# Substitutions in an antibody Fv against a bacterial transcriptional regulator

The target was a bacterial transcriptional regulator: MAEVLSALADPTRRRILDALAAHGEATATVLATELPVSRQAIVKHLGVLDQAGLVAGHRAGREARYRVIPERLGITARWMDRLAADWDTRLSVIKQLAEDPAADTPPAESRASEQPKAP

The starting Fv, numbered sequentially along each chain: VH: QVQLVQSGAEVKKPGASVKVSCKASGYTLTYWFMHWVRQAPGQGLEWMGRINPNDGEAKYAPRLQDRVTMTRDTSTSTVYMELSSLRSEDTAVYYCARQGFGSSLAYWGQGTTVTVSS VL: DVVMTQSPLSLPVTLGQPASISCKSSQSLSNPDFPNYLHWFQQRPGQSPRRLIYKASSRASGVPDRFSGSGSGTDFTLKISRVEAEDVGVYYCMQSIQLPWTFGQGTRLEIK

A model of the two together, with the target as the first chain:
Amino acid sequence: MAEVLSALADPTRRRILDALAAHGEATATVLATELPVSRQAIVKHLGVLDQAGLVAGHRAGREARYRVIPERLGITARWMDRLAADWDTRLSVIKQLAEDPAADTPPAESRASEQPKAP
Amino acid sequence: QVQLVQSGAEVKKPGASVKVSCKASGYTLTYWFMHWVRQAPGQGLEWMGRINPNDGEAKYAPRLQDRVTMTRDTSTSTVYMELSSLRSEDTAVYYCARQGFGSSLAYWGQGTTVTVSS
Amino acid sequence: DVVMTQSPLSLPVTLGQPASISCKSSQSLSNPDFPNYLHWFQQRPGQSPRRLIYKASSRASGVPDRFSGSGSGTDFTLKISRVEAEDVGVYYCMQSIQLPWTFGQGTRLEIK
């Protein structure tokens, strides 16, 4: 989770992920022809993405070919959705207490799991 | 929306220089190579060169490399192409084009007409 | 330099009929890591070029499915399954396997 967020903070790593998604698979050499980033820097970025579980490499010829691993992104996205839903519930309870100071118990809306809205 | 907006038309005399600008919006300039391509009247397309907007390194077509200079200003999201020692055969429309996946040219500017007449 | 040769250079076509444009390179546009450094562009009258096909067969965003590309190595083809009036213009192939990047001469597509 923290490793995924840290790996995605770098704009170059996000562009590498986009390029891999567009190609299906690619080598560092191919990525260096498409992005204004040295081949050495691309190899380093792919290592960071691999450690975060966002890409996987396999040998197919002279150098490794990488592809995106979408499962870790999906897990992270669901975690972020849950976090947003938790805060919506907490803010709704705070708002109701402020608007109805005589209420003894918050309304039951906090029991329902709500999906956060996409930005 | 990726947009490439180029500077206006120029009329020059032989021996002069011209500097064409290309302002990028809708993406961060330093994330993609920028290319320049020209087209003489009634003719095909000629690749002139490319610039790496991160470090300013450029590579030029060998036919033009002694007369062309490509630069960028990241603070204004603008790239420039300067062609010196102009000749009548340099009369053309000059395009900037952003590189895309597969080493293609994904987005093109509107073109800048440069006319060189004696 | 890689020489790109298009044929035909002029292509009159009846509306609704198919069209086919050939592009041949003087050397292979593939390498072991990334095949098909070949792209197609359309230039409508008075307009800038726009990307149609990249990597020989991938349609660019917003390009109708009547456009398709094929080929590998040195021989590539752009096809339009049913020509429409808006398809009038000049079509260029381009290689990007090595600098300098080079274009074909262009194929002028006209109705009739």

All structures and binding outcomes here were predicted, and experiments might show something different.

## Heavy Q99H

Heavy Q99H, in CDR-H3, weakened predicted binding relative to the starting design. The glutamine had formed a hydrogen bond to the backbone of target T33, whereas the histidine variant could not be placed on the target with confidence. In this version of the loop, a rigid ring may have been unable to reach the partner that the flexible amide had found.

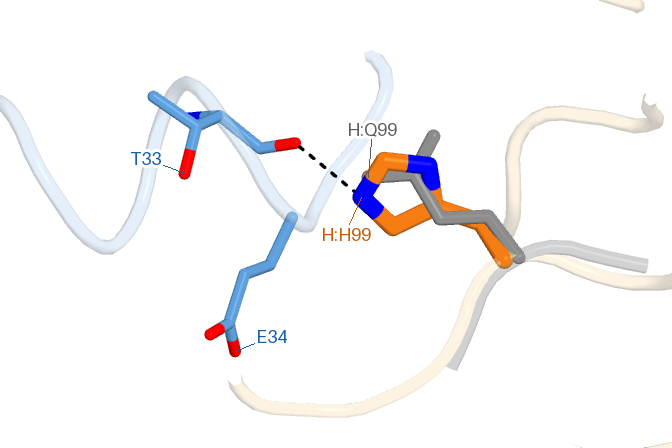
Heavy Q99H beside target T33 and E34, with the old side chain in gray, the new one in orange and target residues in blue. Each close-up shows one of several predicted models, with close polar atoms joined by dashes; the text counts only contacts that most of the models share.

## Light Y37F

With light Y37F, in CDR-L1, the Fv was predicted to bind worse. The tyrosine had only grazed target V30 and T33, and the variant gave no reliable pose. Because phenylalanine lacks just the hydroxyl, a polar tip may have mattered here, although those faint contacts did not explain why.

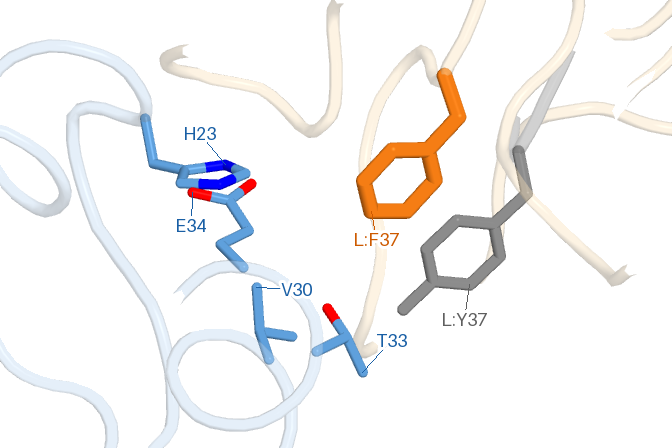
Light Y37F with target H23, V30, T33 and E34.

## Light F34M

Light F34M, also in CDR-L1, left predicted binding about the same and was not kept. Phenylalanine had rested against target H23 and V30, while methionine retained only the contact with V30. A flexible hydrophobic chain seemed an adequate substitute for the ring, which suggested that its packing against H23 was dispensable.

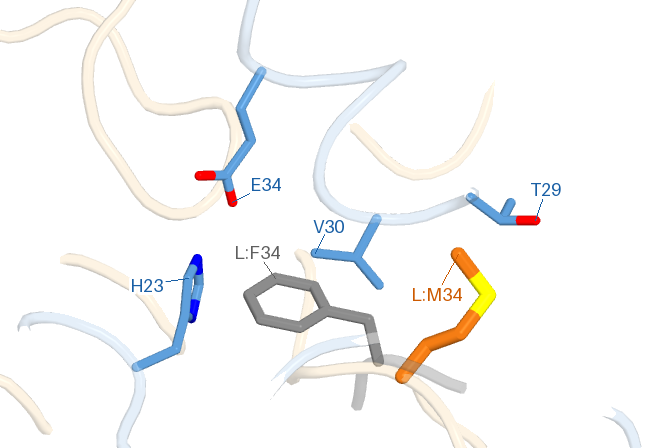
Light F34M with target H23, T29, V30 and E34.

## Heavy N54L

Predicted binding was weaker with heavy N54L, in CDR-H2. The asparagine had donated a hydrogen bond to the backbone of target P36. Leucine is similar in size but has no side-chain donor, a plausible reason for the loss, though the variant's pose was too uncertain to confirm it.

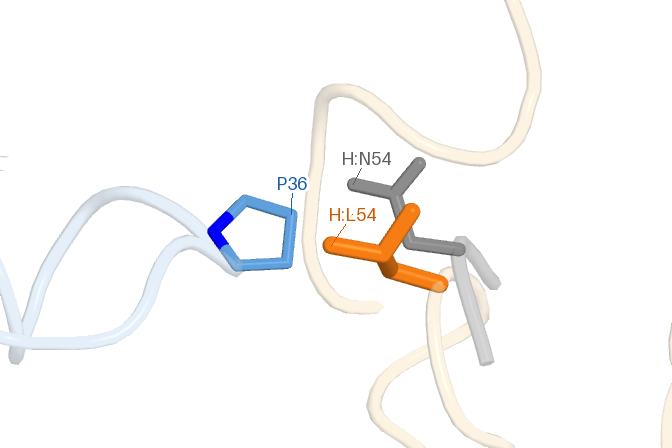
Heavy N54L beside target P36.

## Heavy Y31R / light F34L

The variant carrying heavy Y31R / light F34L was predicted to bind worse. Heavy Y31, in CDR-H1, had lain against target P11 and R15, with a hydrogen bond from its backbone to R15, and light F34 had covered target H23 and V30. No dependable pose emerged. An arginine beside target R15 could have introduced charge repulsion, but the two substitutions were not tested separately.

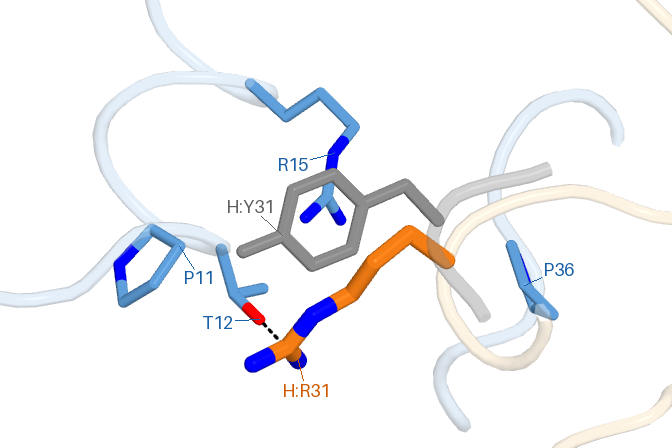
Heavy Y31R with target P11, T12, R15 and P36.

## Heavy Q99M / light F34G

Heavy Q99M / light F34G made predicted binding far weaker. Methionine removed the amide that had bonded to the target T33 backbone, and glycine removed the ring that had met target H23 and V30. Losing a polar anchor and a hydrophobic contact together may have been too much, but the new arrangement was uncertain and neither loss could be singled out. The starting design remained the current lead.

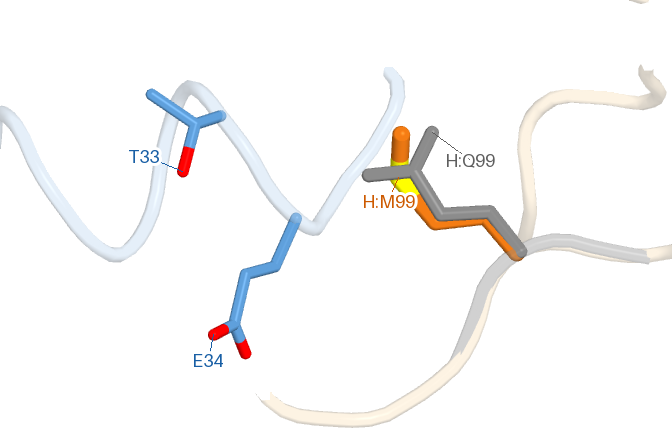
Heavy Q99M laid onto the earlier design's pose, with target T33 and E34.

## Heavy Y31G

Heavy Y31G strengthened predicted binding, and this variant became the current lead. The tyrosine's packing against target P11 and R15 disappeared, as did the backbone hydrogen bond to R15. Glycine merely brushed target R15, L35 and P36.

Those lost contacts did not account for a gain. Removing the bulky side chain may have let the Fv settle differently: light D33, initially near the like charge of target E63, formed a salt bridge with target R65 in this design.

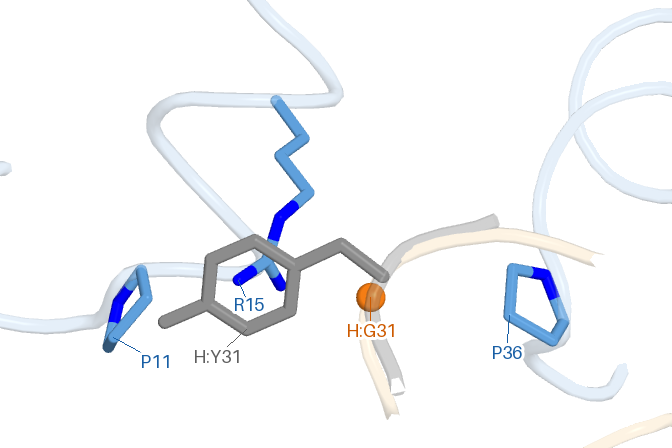
Heavy Y31G with target P11, R15 and P36.

## Heavy G102P / light D33E

With heavy G102P / light D33E, the Fv was predicted to bind far better, and both substitutions joined heavy Y31G in the current lead. In CDR-H3, glycine had by then made only glancing contact with target H23 and E34, whereas proline packed against H23. In CDR-L1, the aspartate's salt bridge to target R65 gave way to a hydrogen bond from the glutamate's backbone.

The surrounding interface shifted too. Heavy Q99 gained a hydrogen bond to target E34, and heavy F101 picked up target R15 and E34 while leaving A22. Heavy W32 lost its packing on target L35, and heavy N54 lost its bond to the target P36 backbone. Proline restricts the backbone and may have held CDR-H3 in a favorable shape, although this variant alone could not divide the credit.

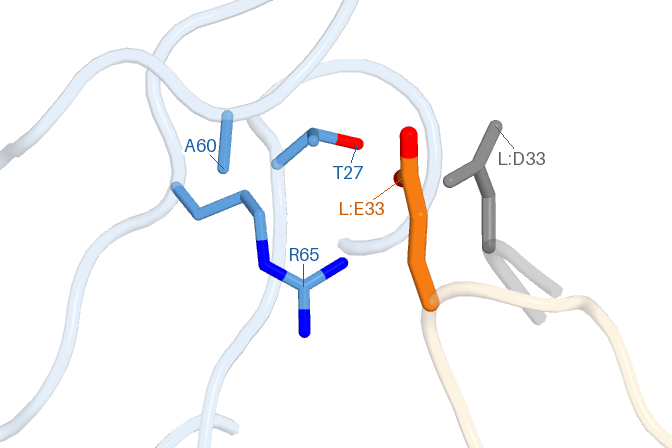
Light D33E with target T27, A60 and R65.

## Heavy N52L / light F34Q

Predicted binding fell sharply with heavy N52L / light F34Q. Heavy N52, in CDR-H2, had sat against target P36, and light F34 against target V30; the variant had no trustworthy pose. Leucine may have fitted poorly where a flat amide had been, or polar glutamine may have been a poor partner for the valine. Either or both could have been responsible.

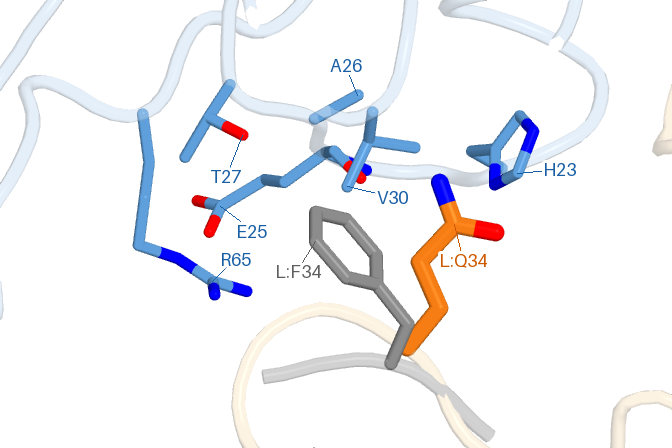
Light F34Q laid onto the earlier design's pose, with target H23, E25, A26, T27, V30 and R65.

## Heavy T30N / light F34I

Heavy T30N / light F34I was predicted to bind worse than the current lead. At heavy position 30, in CDR-H1, both threonine and asparagine only skimmed target P36. At light position 34, isoleucine packed against target V30 as phenylalanine had. With the partners unchanged, the contacts offered no explanation.

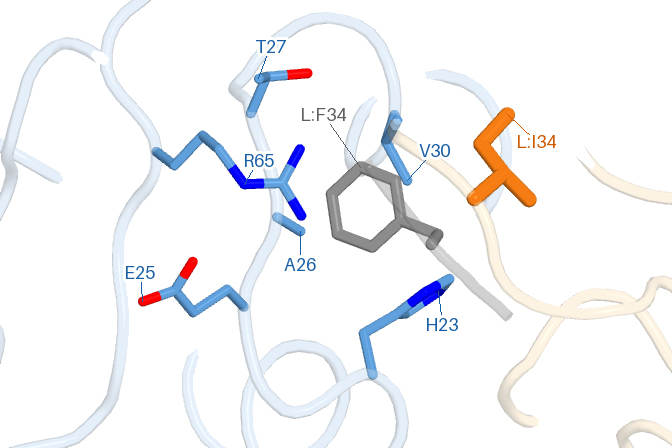
Light F34I with target H23, E25, A26, T27, V30 and R65.

## Heavy T28I

Heavy T28I made little difference to predicted binding and was not carried forward. This CDR-H1 position had marginal contact with target R15 both before and after. It probably lay too far toward the rim for a larger hydrophobic side chain to bury useful surface.

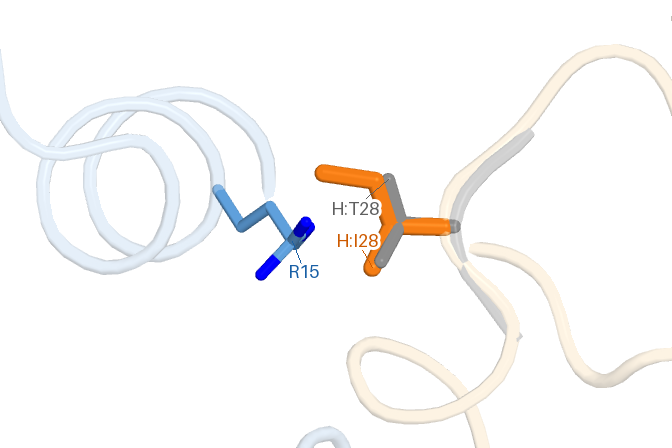
Heavy T28I beside target R15.

## Heavy N52D/F101Y

Heavy N52D/F101Y gave much weaker predicted binding. Heavy N52 had contacted target P36, while heavy F101 had nestled among target R15, D18, A19, E34 and L35. The variant could not be positioned reliably. Aspartate brought a charge to a site facing a nonpolar proline, and tyrosine added a hydroxyl to a closely surrounded ring. Either might have been costly to bury, but their effects were not separated.

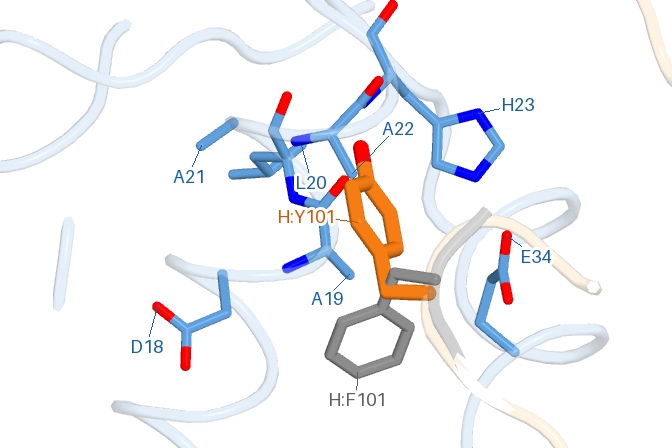
Heavy F101Y laid onto the earlier design's pose, with target D18, A19, L20, A21, A22, H23 and E34.

## Heavy P102A

With heavy P102A, the Fv was predicted to bind far worse, so proline stayed. Alanine gave up the packing against target H23 and formed a backbone hydrogen bond to target E34. Heavy Q99 lost its own bond to E34, and heavy F101 left target R15 and E34 and regained A22. The contacts of heavy W32 with target L35 and heavy N54 with the target P36 backbone also returned.

This reversed the rearrangement seen with heavy G102P / light D33E, even though light E33 was still present. It therefore pointed to proline as the residue that organized the loop, with a benefit that the recovered contacts did not match.

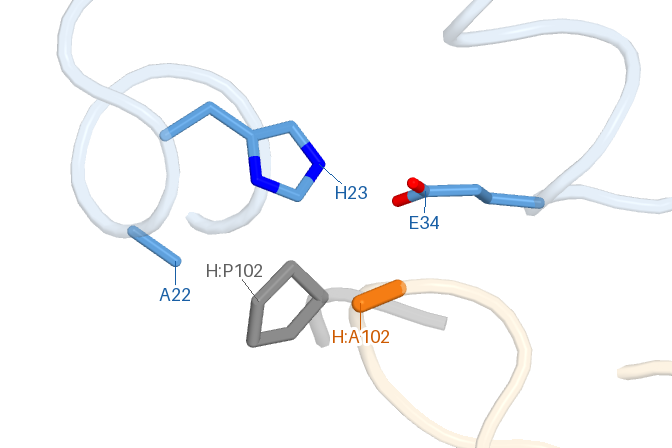
Heavy P102A with target A22, H23 and E34.

## Heavy Q99H

Made on the current lead, heavy Q99H gave stronger predicted binding and was kept. Glutamine had hydrogen-bonded to the target T33 backbone and to target E34. Histidine dropped the bond to T33, retained the one to E34 and also packed against that residue.

The same substitution had weakened predicted binding in the starting design. The intervening changes had brought heavy position 99 into contact with target E34, where a polar ring could plausibly do more than an amide. Its value thus depended on the surrounding sequence.

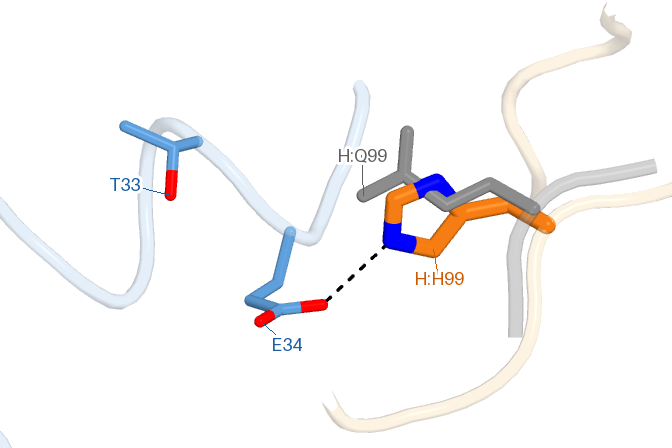
Heavy Q99H with target T33 and E34.

## Heavy F101L

Predicted binding was essentially unchanged by heavy F101L, and the current lead kept phenylalanine. Leucine preserved packing against target D18, A19 and E34 but not R15 or L35. Meanwhile, heavy W32 gained contact with target L35, which may have compensated. The site appeared to need hydrophobic bulk more than an aromatic ring.

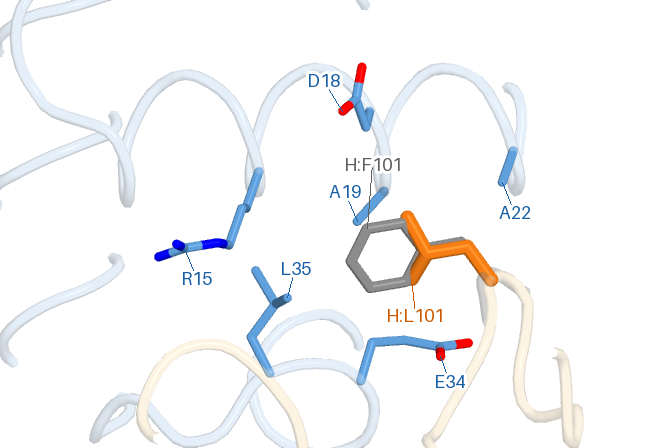
Heavy F101L with target R15, D18, A19, A22, E34 and L35.

## Light F34L/Y37R

Light F34L/Y37R was predicted to bind about as well as the current lead and was not adopted. Leucine packed against target V30, which phenylalanine by then scarcely reached. Light Y37 had both packed against and hydrogen-bonded to target H23; arginine kept the bond, lost the packing and added a salt bridge to target E34. Light E33 also lost its backbone bond to target R65, so gains and losses may have cancelled.

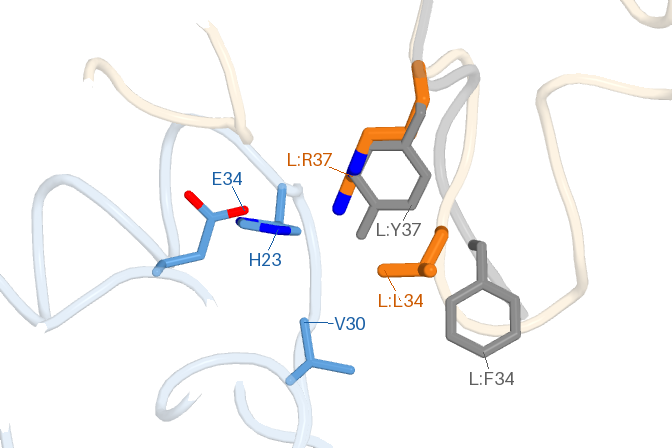
Light F34L/Y37R with target H23, V30 and E34.

## Light P35G

Light P35G, in CDR-L1, led to weaker predicted binding and was discarded. Proline had rested on target H23, whereas glycine made no consistent contact with the target. Light F34 gained packing against target A26, but this apparently did not make up for the missing ring. Glycine may also have loosened the loop.

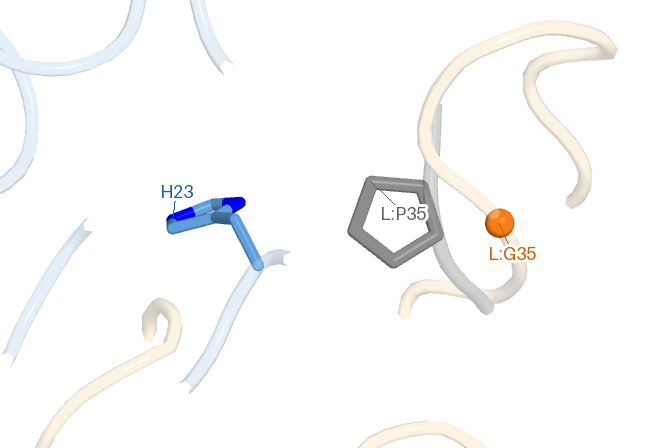
Light P35G beside target H23.

## Heavy Y31G/Q99H/G102P / light D33E

The best design overall carried heavy Y31G/Q99H/G102P and light D33E. It was predicted to bind far better than the starting Fv, with a confidently modelled interface.

Its sequence: VH: QVQLVQSGAEVKKPGASVKVSCKASGYTLTGWFMHWVRQAPGQGLEWMGRINPNDGEAKYAPRLQDRVTMTRDTSTSTVYMELSSLRSEDTAVYYCARHGFPSSLAYWGQGTTVTVSS VL: DVVMTQSPLSLPVTLGQPASISCKSSQSLSNPEFPNYLHWFQQRPGQSPRRLIYKASSRASGVPDRFSGSGSGTDFTLKISRVEAEDVGVYYCMQSIQLPWTFGQGTRLEIK

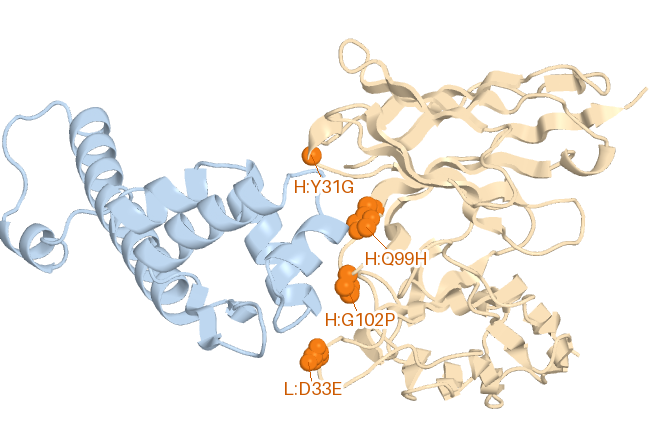
The whole final complex, with the target in pale blue, the binder in pale orange and side chains that differ from the start as orange spheres.

## What the predictions favored

The predictions favored an interface centered on target H23 and E34. Target H23 was held by heavy P102, light P35 and light Y37, and replacing either proline with a smaller, more flexible residue weakened predicted binding. Light position 37 seemed to prefer a side chain capable of hydrogen bonding. Target E34 was engaged through hydrogen bonds from heavy H99 and S103, though histidine helped only in the remodelled interface.

Hydrophobic packing supported this center. Heavy position 101 accepted phenylalanine or leucine against the target helix bearing D18 and A19. Heavy F33 covered target E34, L35 and P36, heavy W32 met target R15, and light K55 bonded to the target A22 backbone, but none of these three was varied. Light E33 reached target R65 through its backbone, and its separate value remained unknown.

Toward the edges, the predictions preferred glycine to tyrosine at heavy position 31. Light position 34 tolerated methionine, and leucine alongside light Y37R. The combinations to avoid were those that put glycine or glutamine there, or replaced heavy N52 beside target P36. All were predicted to bind far worse, although each included a second substitution that could have contributed to the loss.